Changing a minibinder against a mycobacterial glutaredoxin

The target is glutaredoxin from Mycobacteriaceae: MITAMLYMQPGCIESVSAAAVLAEHRVPFLTQDVRTSEDAAVEVVDWYRTDRPDDVPATPVVVLLGGEVCFGAMQLHAHLSGLGEMTEAVAA

The starting minibinder is: NKNFSKKEIELLALKIMEDDLKEFLKSGKSPFEFFKEKRKEIIKYVKEHPEYKDMSEESLKKLLKQAWTYLHFAKKPGMFEAIMEEVKRRQ

Predicted complex (target, then binder):
């Protein structure tokens, strides 16, 4: 079952890294190509405005079915490896 | 103030939103347009329901974000069916 959305730009190293992290943790995901989908590009901006209003919107962004949003492959890796649970508790 | 676990919030959000996801997909509305009123309904349900009226503000925020997330997932190809299958498995 798909449990993640990966907003990405094909060929971008950071986007490929996020896909690799998801695959490593066996998280099934749906890709959203922000260059070909205007809805995906708008959604990336909206996720930034909600959670990181001071940052310039960028890919990759990973939205998990459980409501977590990870900005970049490093944050995604930390979350899936257990460090992200600590960050979520503080942010809540 | 009662804190609810992540699994409890996910399950409650699924329970609340099951019929709403069907309505949302038929409505043609954006998630923002649909959720504007649904958010108020969720808050009212929590405050009026004996099991949930003591829910902490932190858990209520997580519940609302969870419902919001389900609306975005349901729009994506194949995801409405995946969410509904998960609800059936949890029953």
């Amino acid at each position: 079952m798909i449990t993640a959305m990966l907003y990405m730009q094909p060929g971008c190293i950071e986007s490929v890294s996020a896909a690799a992290v998801l695959a490593e943790h066996r998280v099934p995901f749906l890709t959203q190509d922000v260059r070909t989908s205007e809805d995906a590009a708008v959604e990336v901006v909206d996720w930034y405005r909600t959670d990181r209003p001071d940052d310039v919107p960028a890919t990759p962004v990973v939205v998990l079915l459980g409501g977590e949003v990870c900005f970049g492959a490093m944050q995604l890796h930390a979350h899936l490896s257990g460090l992200g649970e600590m960050t979520e508790a503080v942010a809540a | 103030n009662k804190n609810f676990s992540k699994k409890e919030i996910e399950l409650l959000a699924l329970k609340i939103m099951e019929d709403d996801l069907k309505e949302f997909l038929k409505s043609g509305k954006s998630p923002f347009e649909f959720f504007k009123e649904k958010r108020k309904e969720i808050i009212k349900y929590v405050k009026e329901h004996p099991e949930y009226k003591d829910m902490s503000e932190e858990s209520l925020k997580k519940l609302l974000k969870q419902a919001w997330t389900y609306l975005h997932f349901a729009k994506k190809p194949g995801m409405f069916e995946a969410i509904m299958e998960e609800v059936k498995r949890r029953q």

Every structure and binding change described here is a computational prediction, not an experimental observation.

1. What does M79Y+I83F do, given that the binder's M79 rests on target I2 and its I83 grazes target L65? The pair is expected to reduce affinity, so the starting design remains the running best. The variant cannot be placed confidently on the target. The rings may be too bulky here, though neither is tested alone.

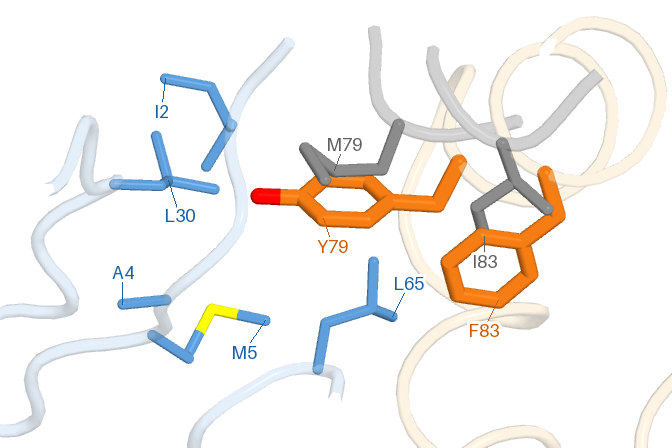
M79Y+I83F near target I2 and L65, with old side chains gray, new ones orange and target residues blue. In every panel, a dashed line is a polar contact in that particular model; the description keeps to bonds found in a majority of the models.

2. How about A82R+E86A, at two binder positions that lie against target M1? Affinity is expected to stay about the same, and the pair is not kept. The arginine only brushes M1 and the alanine makes no lasting contact, suggesting that the original contacts contribute little.

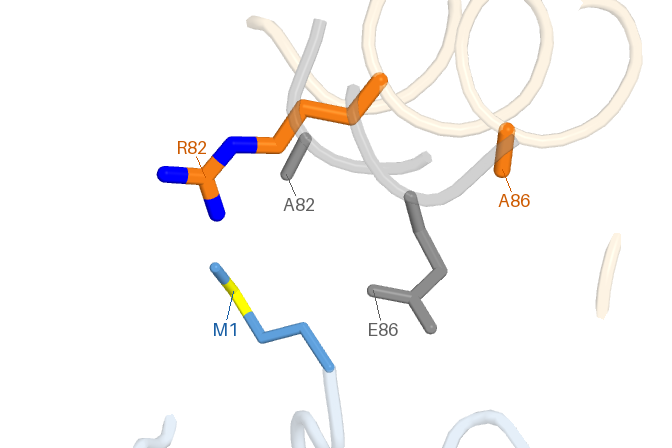
A82R+E86A beside target M1.

3. What follows from E10H, where the binder's glutamate just reaches target G66? This change is expected to reduce affinity and is dropped. No reliable pose emerges, and so faint an original contact does not explain the loss.

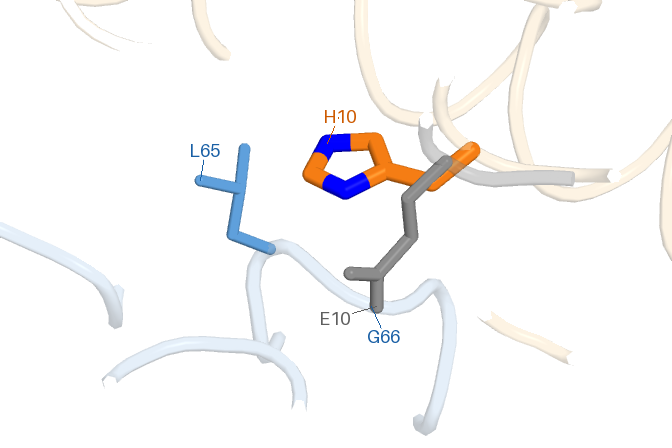
E10H near target L65 and G66.

4. What happens with E10T+F73L+A82M? Binder E10 and A82 lie by target G66 and M1, while F73 nestles among target T3, A4, M5, V63, L64 and L65. The set is expected to reduce affinity sharply and is discarded. Its binding mode is uncertain. Leucine may underfill the largely hydrophobic site around F73, but the other changes could share the blame.

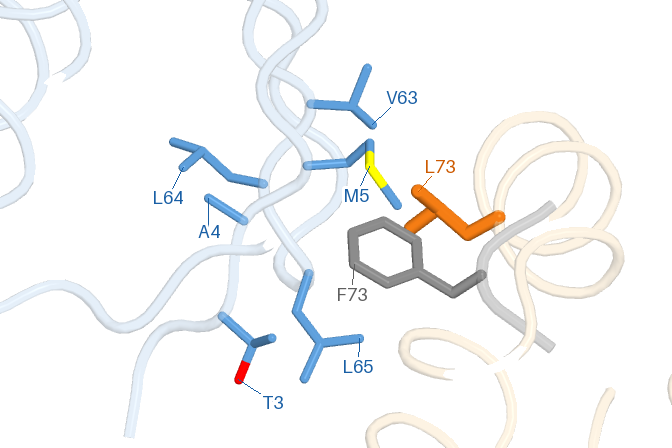
F73L among target T3, A4, M5, V63, L64 and L65.

5. How does Q66H+K76N fare? Binder Q66 touches target G66 and hydrogen-bonds to the L65 backbone. Binder K76 runs along target M5, L30 and Q32, hydrogen-bonding to Q32 and forming a salt bridge with E43. The pair is expected to reduce affinity greatly and is not kept. There is no dependable pose, but asparagine lacks lysine's reach and charge, and histidine may miss the backbone bond.

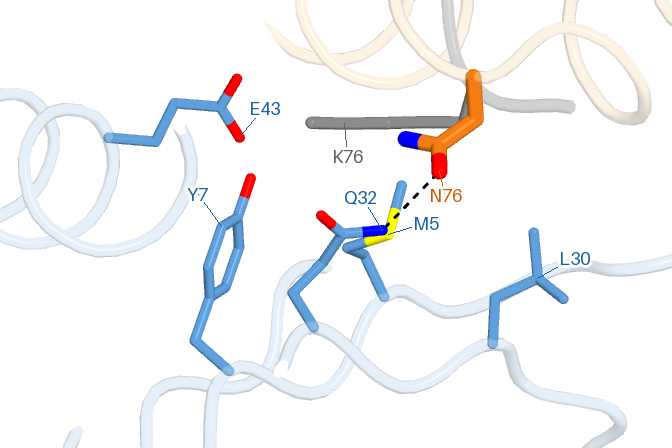
K76N with target M5, L30, Q32 and E43.

6. What about F73L+K76E, which alters the binder's ring beside target V63 and its lysine paired with target E43? This variant is expected to reduce affinity steeply and is set aside. It finds no convincing placement, plausibly because it combines less hydrophobic bulk with a negative charge near E43.

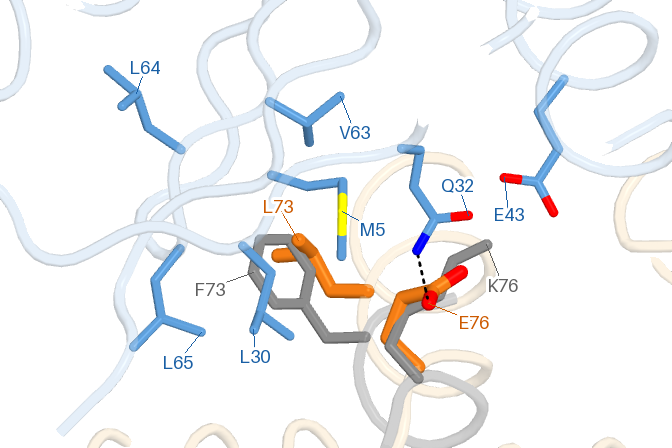
F73L+K76E near target M5, Q32, E43, V63 and L65.

7. Where does E10Y+F73T lead, replacing the binder's light touch on target G66 and its ring among target M5, V63 and L65? It is expected to reduce affinity by a wide margin and is dropped. The pose is again uncertain. Small, polar threonine seems a poor substitute for the ring, although its effect cannot be separated from that of E10Y.

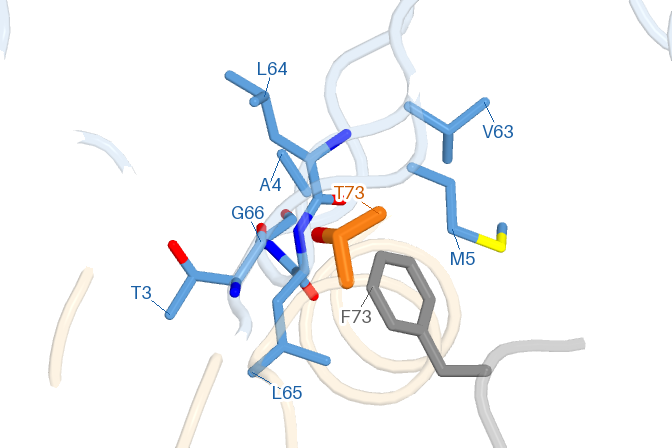
F73T laid onto the earlier design's pose, near target M5, V63, L64 and L65.

8. What does F73Y do alone, adding a hydroxyl to the binder ring that sits against target T3 to M5 and V63 to L65? It is expected to reduce affinity heavily, so the starting design stays. No trustworthy pose results. The site probably has little room for the hydroxyl, or no suitable partner to offset burying it.

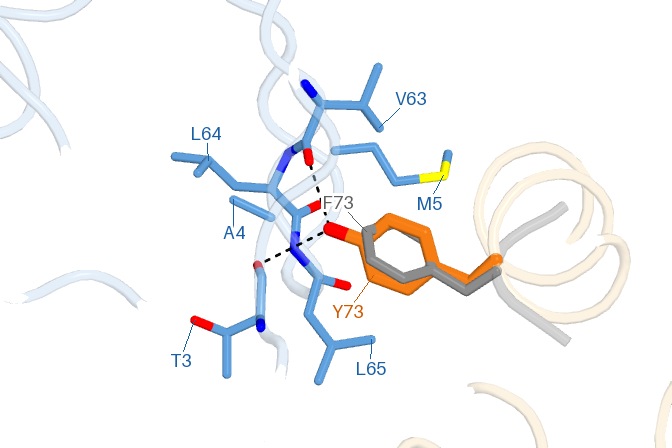
F73Y among target T3, A4, M5, V63, L64 and L65.

9. What comes of E10Q+W68R+H72Y, when binder E10 skims target G66 and both W68 and H72 lean on target W47? The trio is expected to enhance affinity and becomes the running best. Binder Q10 still skims G66, R68 touches and hydrogen-bonds to target T50, and Y72 spans target E43 and W47. Binder K65 also reaches target V69. A better fit to this acidic, partly aromatic helix is plausible, but no single change can be credited.

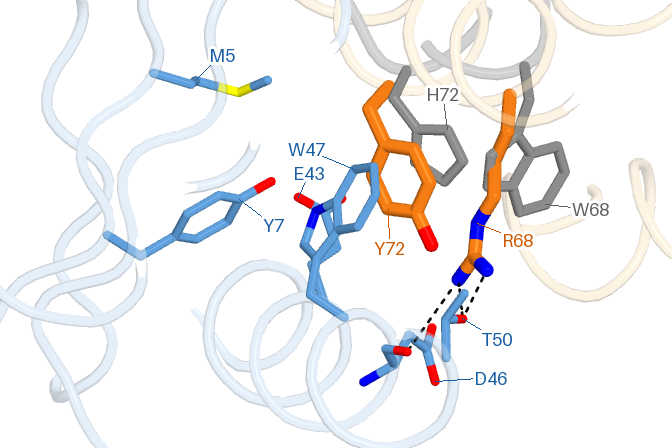
W68R+H72Y beside target E43, W47 and T50.

10. How does the binder respond to K76R+E86D, with its K76 engaging target M5, L30, Q32 and E43, and its E86 touching target M1? The pair is expected to leave affinity essentially unchanged and is not adopted. The aspartate still meets M1. The arginine keeps L30 and the Q32 hydrogen bond but loses M5 and the salt bridge, so that bridge may be dispensable while the side chain stays long and positive.

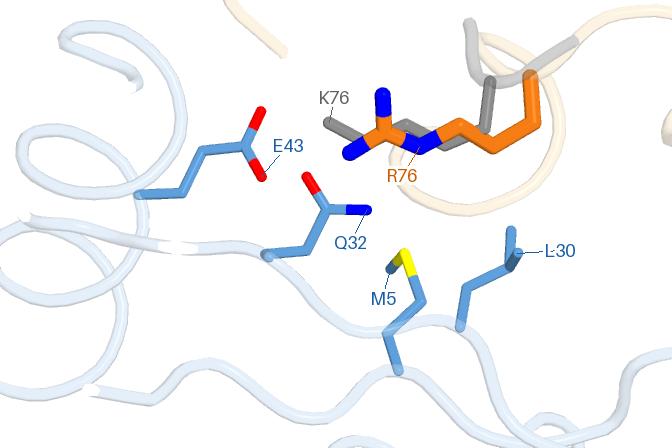
K76R with target M5, L30, Q32 and E43.

11. What is the effect of K65R+F73H? Binder K65 pairs with target D51 and touches V69, while binder F73 occupies its site by target M5 and V63. The pair is expected to reduce affinity severely and is discarded. The arginine keeps the salt bridge and trades V69 for target W47. The histidine hydrogen-bonds to the V63 backbone but loses target T3 and A4. A smaller, more polar ring is the likelier culprit, given the other results at this position.

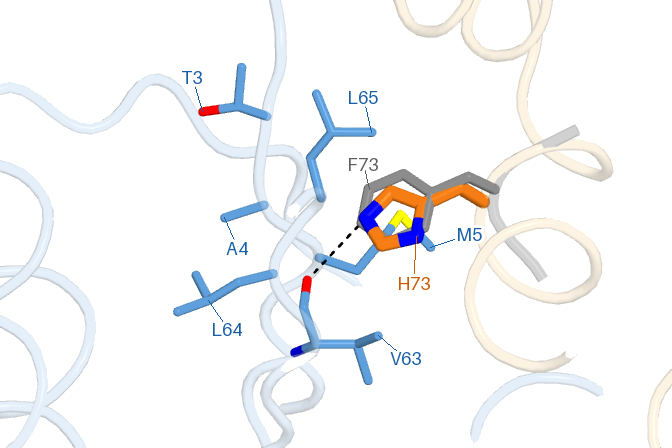
F73H among target T3, A4, M5, V63, L64 and L65.

12. What happens when T69I replaces the binder threonine lying on target L65 and G67? This change is expected to enhance affinity greatly, and it joins the running best. Isoleucine keeps those contacts and adds target W47, V63 and V69. Exchanging a hydroxyl for more hydrocarbon probably fills this greasy patch, outweighing the loss of binder K6's salt bridge to target E68 and binder Q66's packing on target G66.

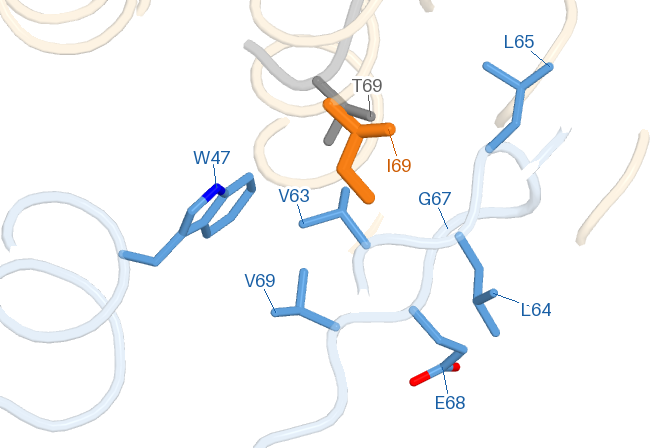
T69I among target W47, V63, L65, G67 and V69.

13. And Y72L, where the binder's tyrosine covers target E43 and W47? It is expected to reduce affinity, so tyrosine stays. Leucine touches the same residues, but binder I69 loses contact with target V69. A flat ring may suit the surface beside W47 better than a branched chain does.

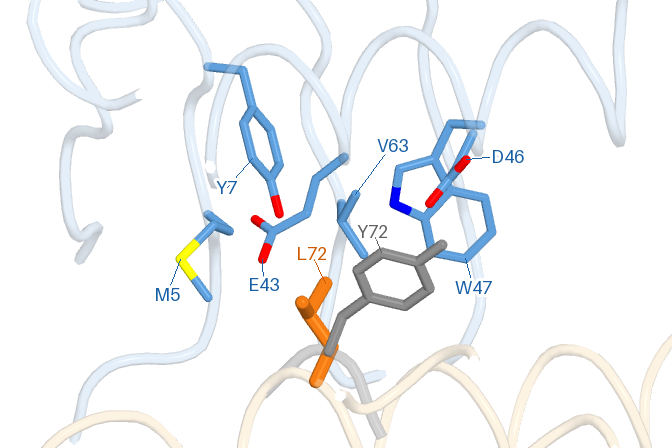
Y72L beside target E43 and W47.

14. What does K6Q+Q66N+I69G do? Binder K6 grazes target G66, Q66 hydrogen-bonds to the backbone of target L65 and G67, and I69 fills the patch by target W47 and V63. The set is expected to reduce affinity drastically and is dropped. The glutamine still grazes G66 and the asparagine bonds to the G66 and G67 backbone, but glycine scarcely reaches W47. Emptying that patch probably dominates, and glycine may also loosen the binder's helix.

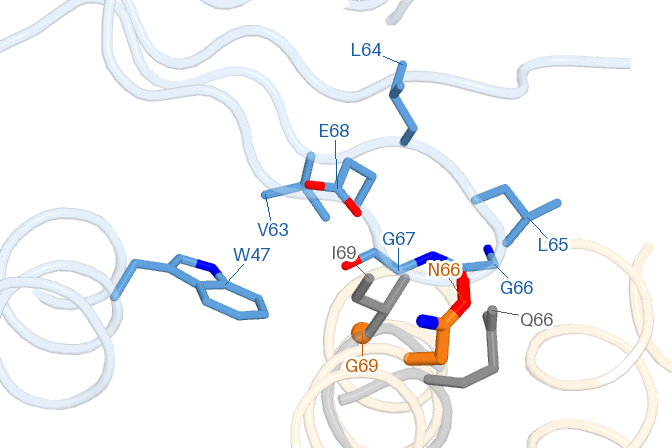
Q66N+I69G near target W47, V63, L65, G66 and G67.

15. How about Q10F+Y70F, now that binder Q10 hydrogen-bonds to the target's G66 backbone and Y70 rests on target L65? Affinity is expected to hold roughly steady, and the running best stands. Binder F10 lies against target L65 and V90, while F70 keeps its L65 contact. New packing may offset the lost hydrogen bond, and the tyrosine hydroxyl seems unimportant.

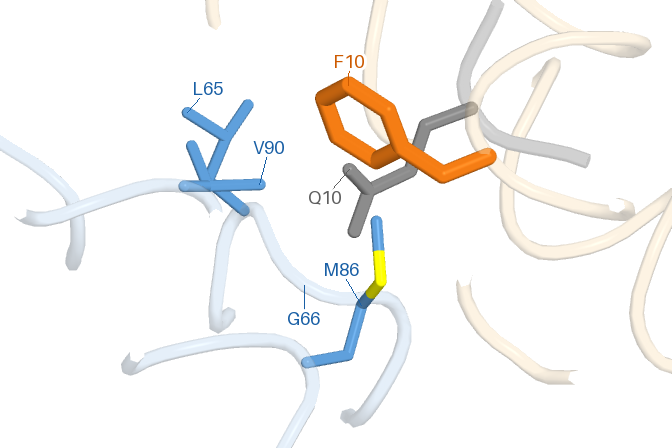
Q10F near target L65, G66 and V90.

16. What results from Q10E+F73L+K76E, which alters the binder's bond to target G66, its ring by target V63 and its salt bridge to target E43? The combination is expected to reduce affinity markedly and is not kept. Binder E10 loses the backbone bond, and L73 no longer reaches target T3, A4 or L64. Binder E76 keeps a hydrogen bond to target Q32 but forfeits the salt bridge. Poorer filling and charge repulsion could both contribute.

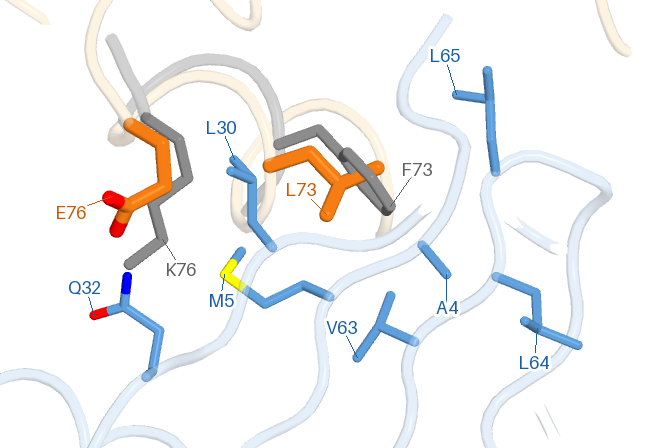
F73L+K76E near target A4, M5, L30, Q32, V63 and L65.

17. What does E86N+R90L bring, with binder E86 on target M1 and R90 making no persistent contact? The pair is expected to enhance affinity and is kept. The asparagine touches target M1 and L65, while the leucine remains out of contact. Elsewhere, binder K75 gains a salt bridge to target D39 and binder E85 meets M1. A small repositioning could be responsible, but the contacts do not single out a cause.

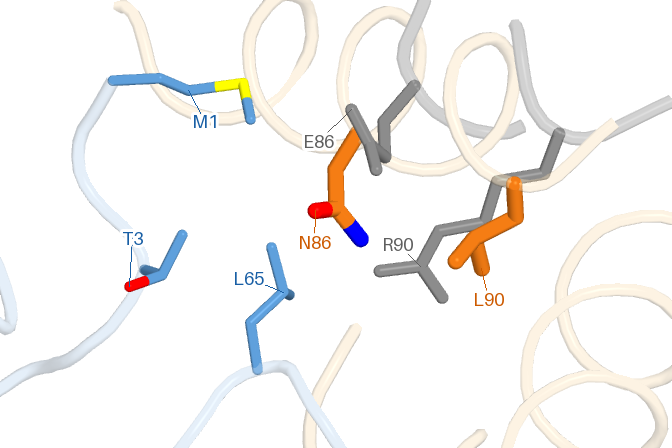
E86N+R90L near target M1, T3 and L65.

The best design overall carries E10Q+W68R+T69I+H72Y+E86N+R90L. It has a confidently modelled interface and is expected to enhance affinity greatly over the start.

Its sequence is: NKNFSKKEIQLLALKIMEDDLKEFLKSGKSPFEFFKEKRKEIIKYVKEHPEYKDMSEESLKKLLKQARIYLYFAKKPGMFEAIMENVKRLQ

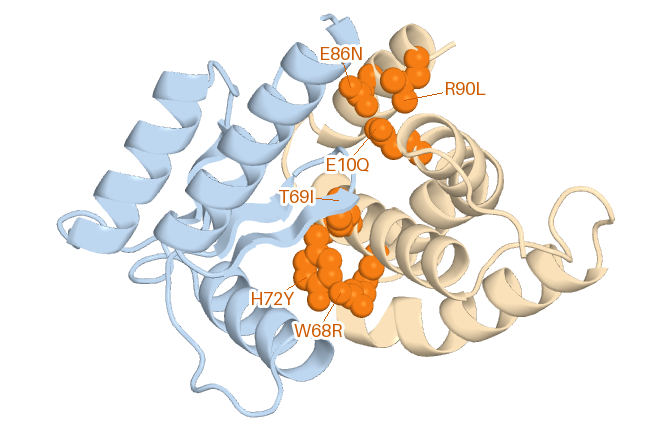
The final complex, with the target pale blue, the binder pale orange and side chains that differ from the start as orange spheres.

For this target, the predictions favor a snug hydrophobic center on the binder's third helix. Binder position 73 wants phenylalanine against target M5, V63 and L65, and position 69 wants a branched hydrophobe such as isoleucine against target W47, V63 and V69. Tyrosine is preferred to leucine at binder position 72, beside target E43 and W47.

Around that center, the models favor long, positive side chains: binder K65 and R68 facing target D51, K75 facing target D39 and E43, and lysine or arginine at binder position 76 by target Q32. Binder Q66 supplies hydrogen bonds to the target backbone, while the contacts with target M1 appear more forgiving.

The predictions argue against smaller or more polar residues at binder position 73, even tyrosine. On evidence from combined changes, they also disfavor glycine at 69, a short or acidic residue at 76, and aromatic rings at 79 and 83 together.